# Edits to a nanobody designed against small ribosomal subunit protein bS6

Target, bS6: MALRNYEVTYILDPTLGDDAVEGLKEKFSQNVSSAGGEIQDIKSWGKRRLAYELNGRLEGIYVTMRFDSDTGTAAELRRIMGLSDEVMRSMFVRTN

Starting nanobody, numbered sequentially along the chain: EVQLVESGGGLVQAGGSLRLSCVASGIIFEVFFAAWYRQPPGNERDWVATIFFAYTRYADSVKGRFTVSRDNAKNTLYLQMNSLEPEDTATYYCWDFMLDIWGQGTLVTVSS

Predicted starting complex, target first:
């Protein structure tokens, strides 16, 4: 199966400490790399105001991860993020 | 209530240009996380471009031809479409990531 180019932007609960944020970023990147995918870039945008209140929050911690994987790996990461209480929102796109 | 309204679609010849607008109300526009999608006739909705903060990304099929931008003072998101091809024919939608809401769409038809 061919690798595809993916990008996920996710918003984390703003009350998370730095160690918890870094742990989640590591966890999500390892879900990709341990399944044979490749991490191309991880960009942290920091804590930002939200356009609307989410889960009683007016802020969120934004992270964008670009990666290459097969479709199954991307689908599994989406599922894992959906089960994570710390992830308030995520957006997956395939760029190619 | 939050509303997204697209405009600017129409009929254009191949090689031409159009600029689409998406006006947003009821939202903190500076942090508006938005995307443009398009739905070709009889097909599924495809991602076109994303914008939030100073970050922009494009589908490979439109990269170099389309530019997404915003005007915070007008609460308006733009999609500048250049070098249009018949394959760009679709209804174009603006989408709000936070609320998972869509505008009504604006039809773009590119004739050869």
């Amino acid at each position: 199966m061919a690798l595809r180019n993916y990008e996920v932007t996710y918003i984390l609960d703003p009350t998370l400490g730095d160690d918890a944020v870094e742990g989640l970023k590591e966890k999500f990147s390892q879900n990709v790399s341990s399944a044979g995918g490749e991490i191309q870039d991880i960009k942290s945008w920091g804590k930002r105001r939200l356009a609307y209140e989410l889960n009683g929050r007016l802020e969120g911690i934004y992270v964008t991860m670009r990666f290459d994987s097969d479709t199954g790996t991307a689908a599994e990461l989406r599922r894992i993020m959906g089960l994570s209480d710390e992830v308030m929102r995520s957006m997956f796109v395939r760029t190619n | 209530e939050v509303q997204l309204v697209e405009s600017g679609g129409g009929l254009v010849q191949a090689g031409g240009s159009l600029r689409l607008s998406c006006v947003a109300s009821g939202i903190i526009f500076e942090v508006f996380f938005a995307a443009w999608y398009r739905q070709p006739p009889g097909n599924e909705r495809d991602w076109v471009a994303t914008i939030f903060f100073a970050y922009t990304r494009y589908a490979d099929s439109v990269k170099g031809r389309f530019t997404v931008s915003r005007d915070n003072a007008k609460n308006t998101l733009y999609l500048q479409m250049n070098s249009l091809e018949p394959e760009d024919t679709a209804t174009y939608y603006c989408w709000d990531f936070m609320l998972d809401i869509w505008g009504q769409g604006t039809l773009v038809t590119v004739s050869s």

All structures and outcomes described here were predicted, and none was measured.

## The edges and face of the target sheet

The first mutant was V31L/A59K. Binder Val31 had rested on target Leu50 and Ala51, while Ala59 grazed target Thr95. Predicted affinity improved over the starting design, and this mutant became the parent sequence. Leu31 met target Arg49 and Ala51, and Lys59 hydrogen-bonded to the backbone of target Arg94. Longer reach may have helped at either position.

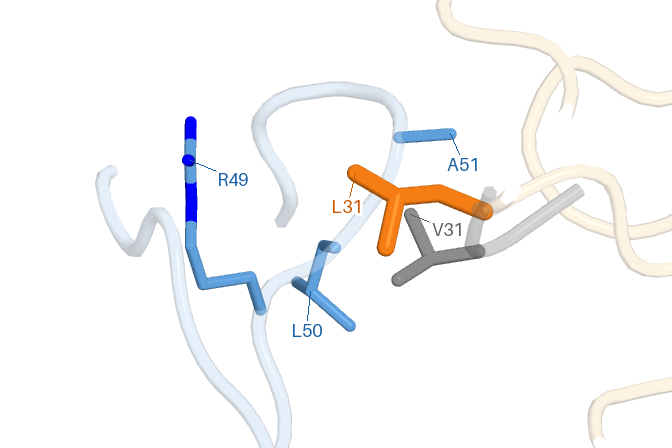
V31L beside target Arg49, Leu50 and Ala51, with the old side chain gray, the new one orange and the target blue. Here and below, any dashes link polar atoms that lie close in one sampled model; the discussion ignores those that don't recur across predictions.

F33Y/K59A altered a ring lying on target Thr9, Tyr62 and Met91 and removed the lysine bonded to target Arg94. The predicted effect was much weaker binding, so the parent sequence was kept. Tyr33 hydrogen-bonded to target Thr9 but left Met91, and Ala59 made no bond. Burying a hydroxyl and losing the lysine were both plausible costs.

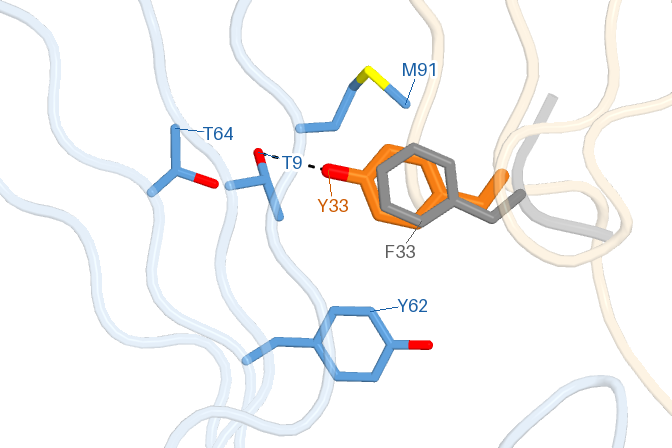
F33Y among target Thr9, Tyr62, Thr64 and Met91.

Before A54D/L99G, binder Ala54 had no stable partner and Leu99 leaned on target Tyr52. The modelled interaction gained strength, and both edits entered the parent sequence. Asp54 only brushed target Trp45, but the backbones of Gly99 and Ile28 now hydrogen-bonded to target Tyr52 and Ala51, respectively. Removing the leucine may have let this target loop settle closer.

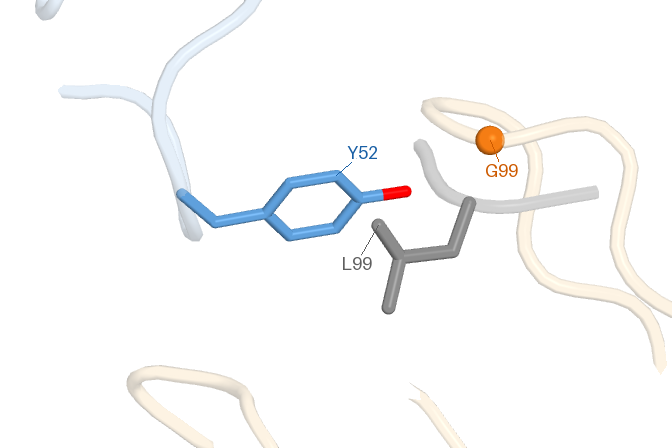
L99G next to target Tyr52.

L31E/F97I replaced the leucine along target Arg49 to Ala51 and the phenylalanine spanning target Ile11, Arg89, Ser90 and Met91. Binding was expected to decrease relative to the parent sequence. Glu31 added a salt bridge to target Arg49, whereas Ile97 reached only target Met91. The bridge apparently could not offset the loss of the broad ring.

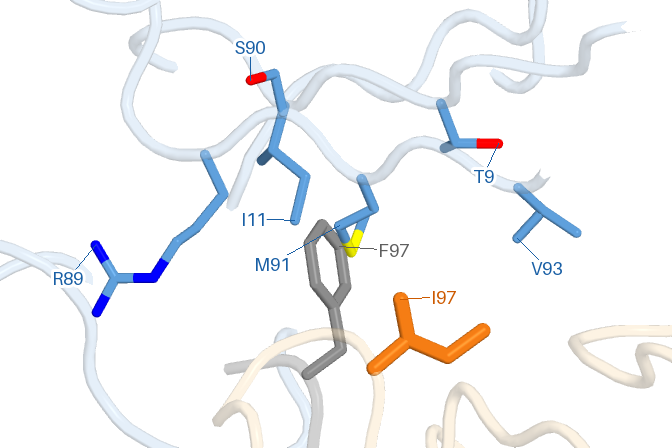
F97I over target Ile11, Arg89, Ser90 and Met91.

K59A/M98D changed the lysine bonded to target Arg94 and a methionine lying against target Leu50 and Tyr52. With these edits, predicted binding declined sharply. Asp98 hydrogen-bonded to target Tyr62 and the Ala51 backbone, but the nonpolar packing and the lysine's bond were gone. Placing a charge in a largely hydrophobic site probably contributed.

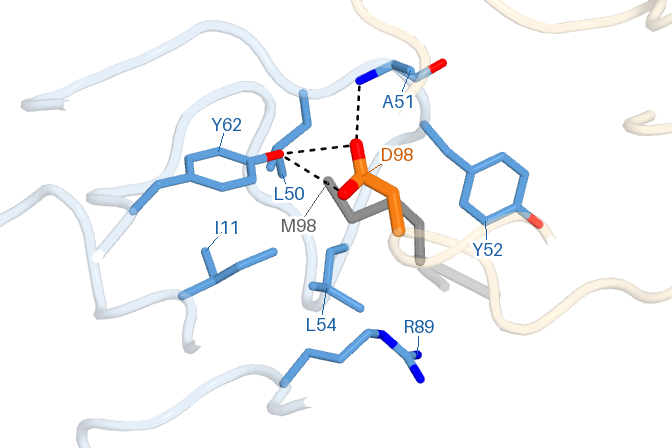
M98D among target Leu50, Ala51, Tyr52 and Tyr62.

## Around target Glu7, Trp45 and Ala51

In F52S/Y55R, both original rings had touched target Trp45, and Tyr55 also hydrogen-bonded to target Glu7. The affinity prediction was a decline from the parent sequence. Arg55 formed a salt bridge with target Glu7 but sat near target Arg66, and Ser52 made no lasting contact. Lost packing or charge repulsion could have been responsible.

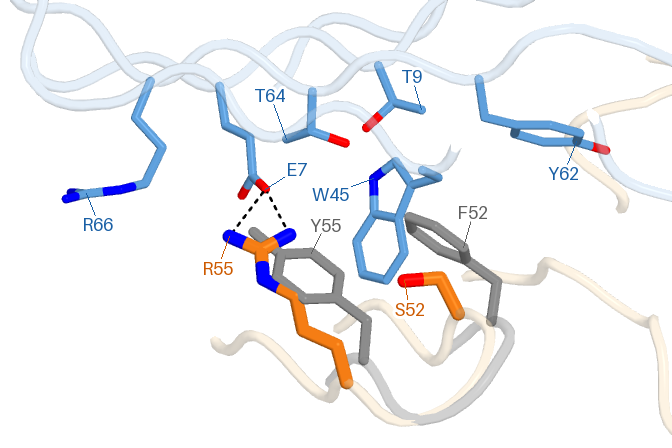
F52S/Y55R near target Glu7, Trp45 and Arg66.

G26S/F33L replaced a glycine at the fringe of target Tyr52 and the ring on target Thr9, Tyr62 and Met91. Binding was predicted to weaken. Ser26 had no steady partner, and Leu33 retained only target Tyr62, suggesting that leucine covered too little of the sheet.

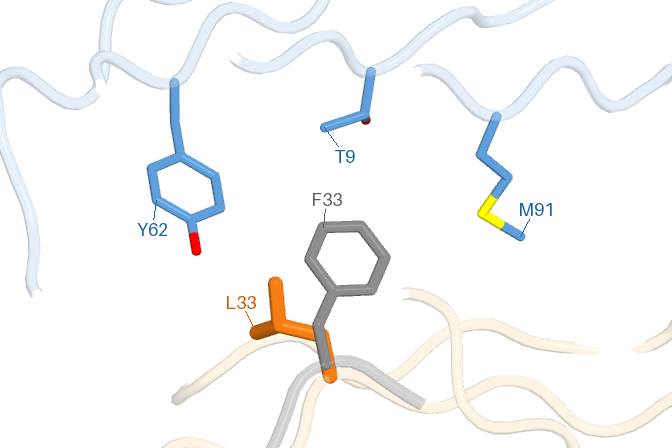
F33L against target Thr9, Tyr62 and Met91.

Before I28Q/R57N, Ile28 had packed and paired backbones with target Ala51, and Arg57 had formed a salt bridge with target Glu7, close to target Arg66. The modelled interaction kept roughly the strength of the parent sequence, which was retained. Gln28 hydrogen-bonded to target Arg49 and Asn57 to target Glu7, perhaps balancing the contacts given up.

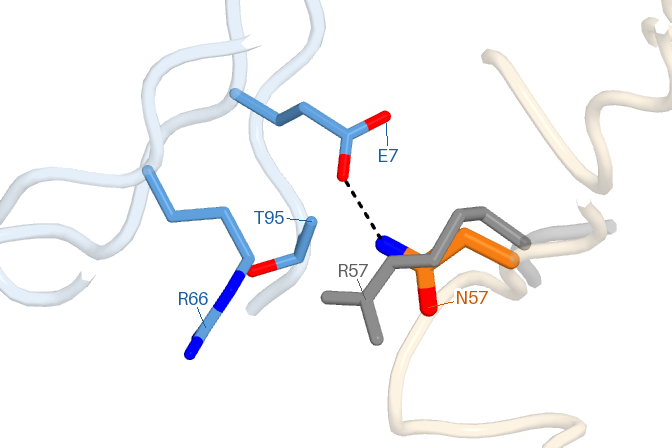
R57N near target Glu7 and Arg66.

I27Q/F52Y altered the isoleucine on target Tyr52 and the phenylalanine on target Trp45. Binding was expected to fall far below that of the parent sequence. The binder's new tyrosine hydrogen-bonded to target Glu7, but Gln27 disengaged, and binder Val2 and Ile28 lost their hold on target Tyr52 and Ala51. Loosening at that loop seemed the likelier cause.

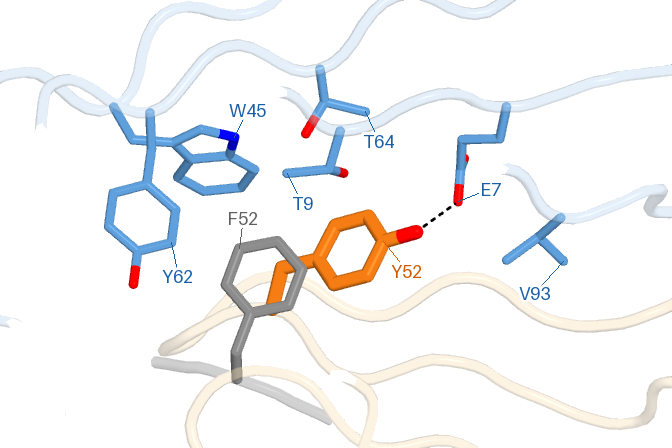
F52Y beside target Glu7 and Trp45.

I28D/M98Q changed the isoleucine on target Ala51 and the methionine on target Leu50 and Tyr52. Computed binding held about steady, and neither edit was adopted. Asp28 added a salt bridge to target Arg49, while Gln98 preserved the packing and hydrogen-bonded to the target loop's backbone. Binder Phe53 lost its contacts, however, possibly cancelling these gains.

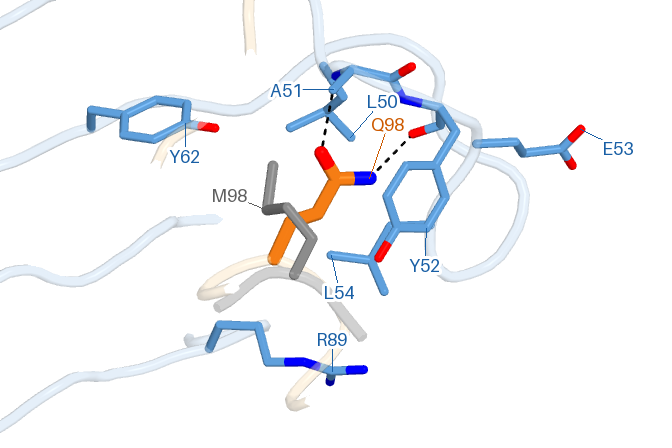
M98Q among target Leu50, Ala51, Tyr52 and Leu54.

R57V/M98I removed the arginine paired with target Glu7 and the methionine on target Leu50 and Tyr52. Predicted affinity showed no clear departure from the parent sequence, which stayed in place. Val57 still touched target Glu7, and Ile98 met target Tyr52 and Leu54. The salt bridge appeared dispensable, perhaps because it came with repulsion from target Arg66.

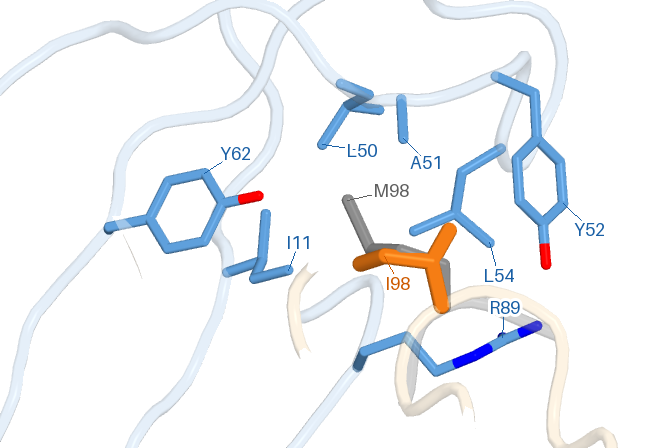
M98I near target Leu50, Tyr52 and Leu54.

L31W/F52S enlarged the residue along target Arg49 to Ala51 and shortened one on target Trp45. The computed effect was much weaker binding. Trp31 no longer reached target Leu50, and Ser52 again lacked a partner. Both mutants containing F52S fared poorly, which suggested that the ring mattered, although neither isolated it.

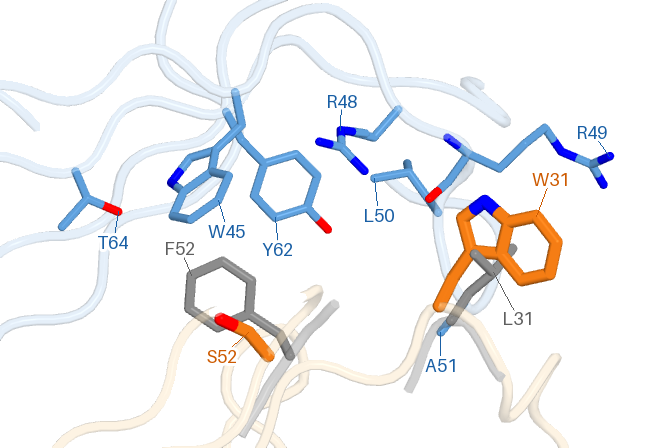
L31W/F52S with target Trp45, Arg49, Leu50 and Ala51.

I27R/Y55E replaced the isoleucine on target Tyr52 and the tyrosine bonded to target Glu7. The modelled interaction lost considerable strength against the parent sequence. Arg27 scarcely reached target Tyr52, Ile28 detached from target Ala51, and Glu55 kept only target Trp45. Repulsion from target Glu7 may have compounded the looser grip on the loop.

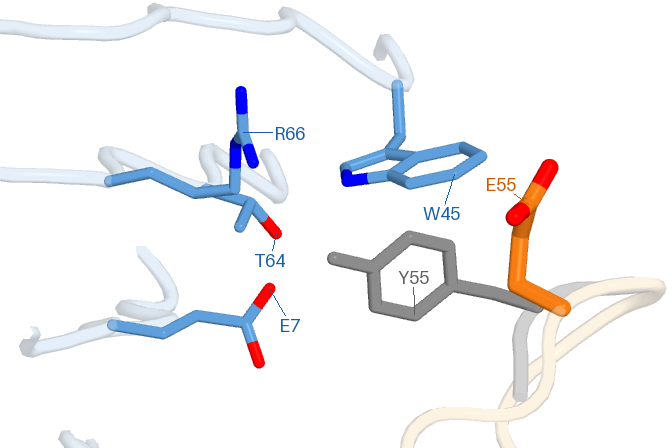
Y55E near target Glu7, Trp45 and Arg66.

## Around target Met91, Arg89 and Tyr52

Before F53I/F97Y, Phe53 had covered target Trp45, Arg48 and Tyr62, and Phe97 had covered target Ile11 and Arg89 to Met91. Binding was expected to decrease greatly. Ile53 merely grazed target Arg48, while Tyr97 shifted toward target Val93 and hydrogen-bonded to the Met91 backbone. One new bond evidently did not replace the packing lost at two sites.

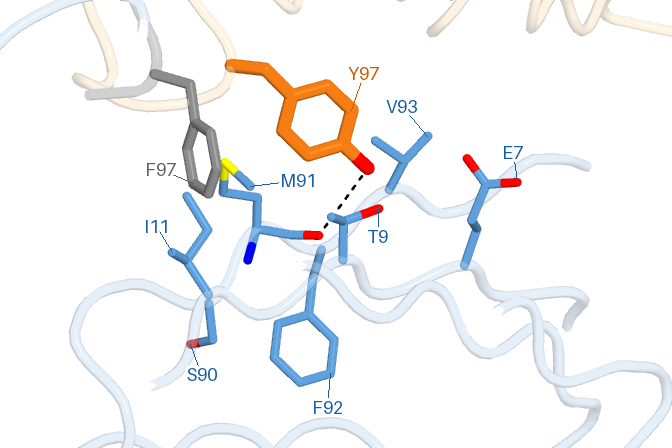
F97Y over target Ile11, Met91 and Val93.

R57N/M98L changed the arginine near target Glu7 and Arg66 and the methionine on target Leu50 and Tyr52. With these edits, predicted binding improved, and the mutant became the parent sequence. Asn57 hydrogen-bonded to target Glu7, and Leu98 added target Leu54 to the methionine's contacts. Fuller packing and reduced repulsion were both plausible reasons, since R57N, though also present in an earlier neutral mutant, had not been tested alone.

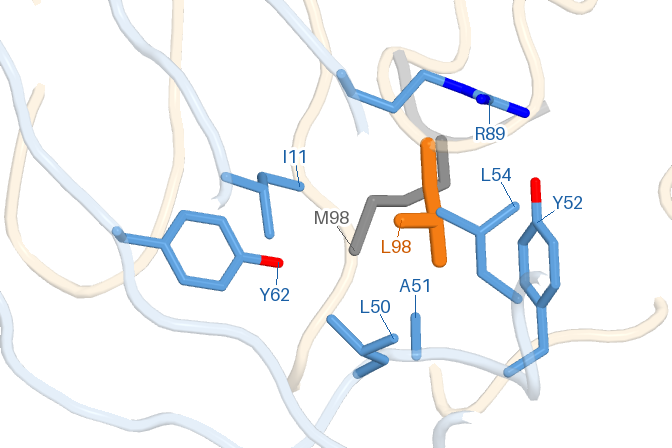
M98L among target Leu50, Tyr52, Leu54 and Arg89.

L98P/G99A replaced the leucine on target Leu50, Tyr52 and Leu54 and the glycine bonded to target Tyr52. Computed affinity declined from that of the new parent sequence. Pro98 traded its loop packing for target Ile11, and Ala99 touched target Tyr52 without the hydrogen bond. A more constrained backbone may have fitted the loop less well.

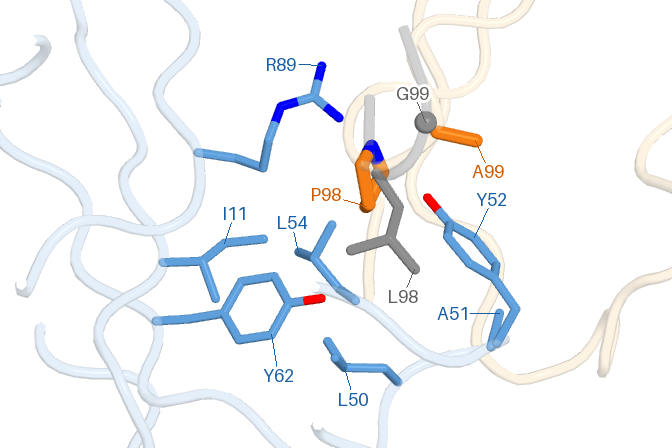
L98P/G99A near target Ile11, Leu50, Tyr52 and Leu54.

I27M/G99N altered two residues that both contacted target Tyr52. The expected effect was weaker binding. Both replacements still touched that tyrosine, but the backbone hydrogen bonds from binder positions 28 and 99 disappeared. Like leucine and alanine, asparagine at position 99 may have obstructed a close approach.

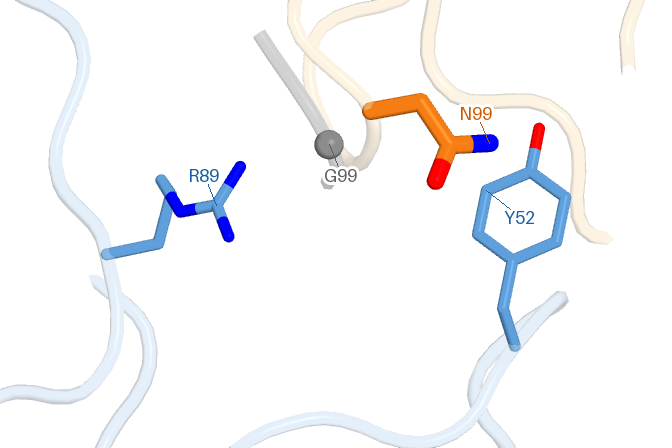
G99N beside target Tyr52 and Arg89.

D96M/L98D changed the aspartate hydrogen-bonded to target Tyr52 and the leucine on target Leu50, Tyr52 and Leu54. The modelled interaction was far weaker than that of the parent sequence. Both new residues contacted target Ala51 instead, and position 98 lost its backbone bond to target Arg89. Aspartate again seemed ill-suited to this site, although the bond lost at position 96 could also have mattered.

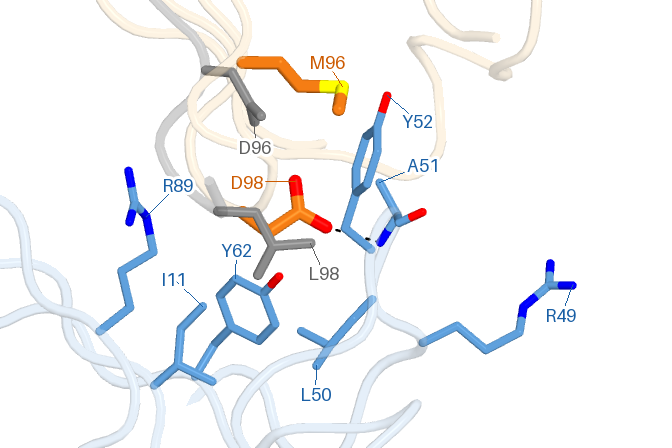
D96M/L98D among target Leu50, Ala51, Tyr52 and Arg89.

## The interface as a whole

The best design carried V31L/A54D/R57N/A59K/M98L/L99G. It was predicted to bind far better than the starting nanobody, with a confidently modelled interface.

Final sequence: EVQLVESGGGLVQAGGSLRLSCVASGIIFELFFAAWYRQPPGNERDWVATIFFDYTNYKDSVKGRFTVSRDNAKNTLYLQMNSLEPEDTATYYCWDFLGDIWGQGTLVTVSS

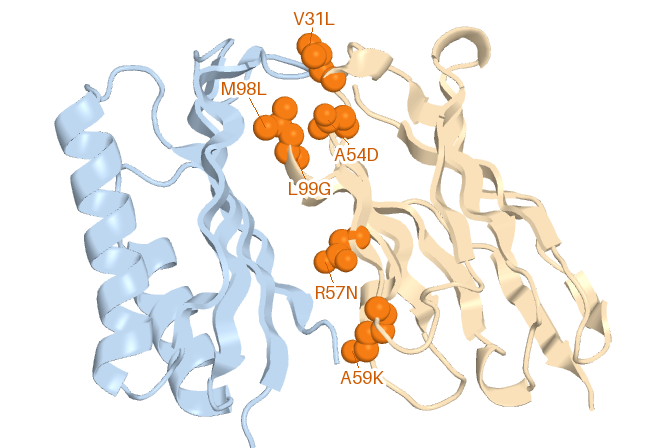
The final complex, with the target pale blue, the binder pale orange and side chains that differ from the start as orange spheres.

Because the edits came in pairs, preferences at single positions remained inferences. On the target sheet, the predictions favored broad aromatic coverage. Binder Phe33 and Phe97 lay over target Thr9 and Met91, and binder Phe52, Phe53 and Tyr55 gathered around target Trp45. Neutral hydrogen-bond donors at binder positions 55 and 57 suited target Glu7, with Arg66 close by, and Lys59 reached the backbone of target Arg94.

At the target loop from Leu50 to Leu54, the predictions favored medium-sized aliphatic residues at binder positions 27, 31 and 98, together with hydrogen bonds from Asp96 and the backbones of Ile28 and Gly99. Binder positions 28 and 57 appeared tolerant, and position 98 also accepted glutamine or isoleucine. The predictions argued against aspartate or proline at 98, side chains at 99, and replacement of the aromatic residues, even where the replacement offered a new hydrogen bond or salt bridge.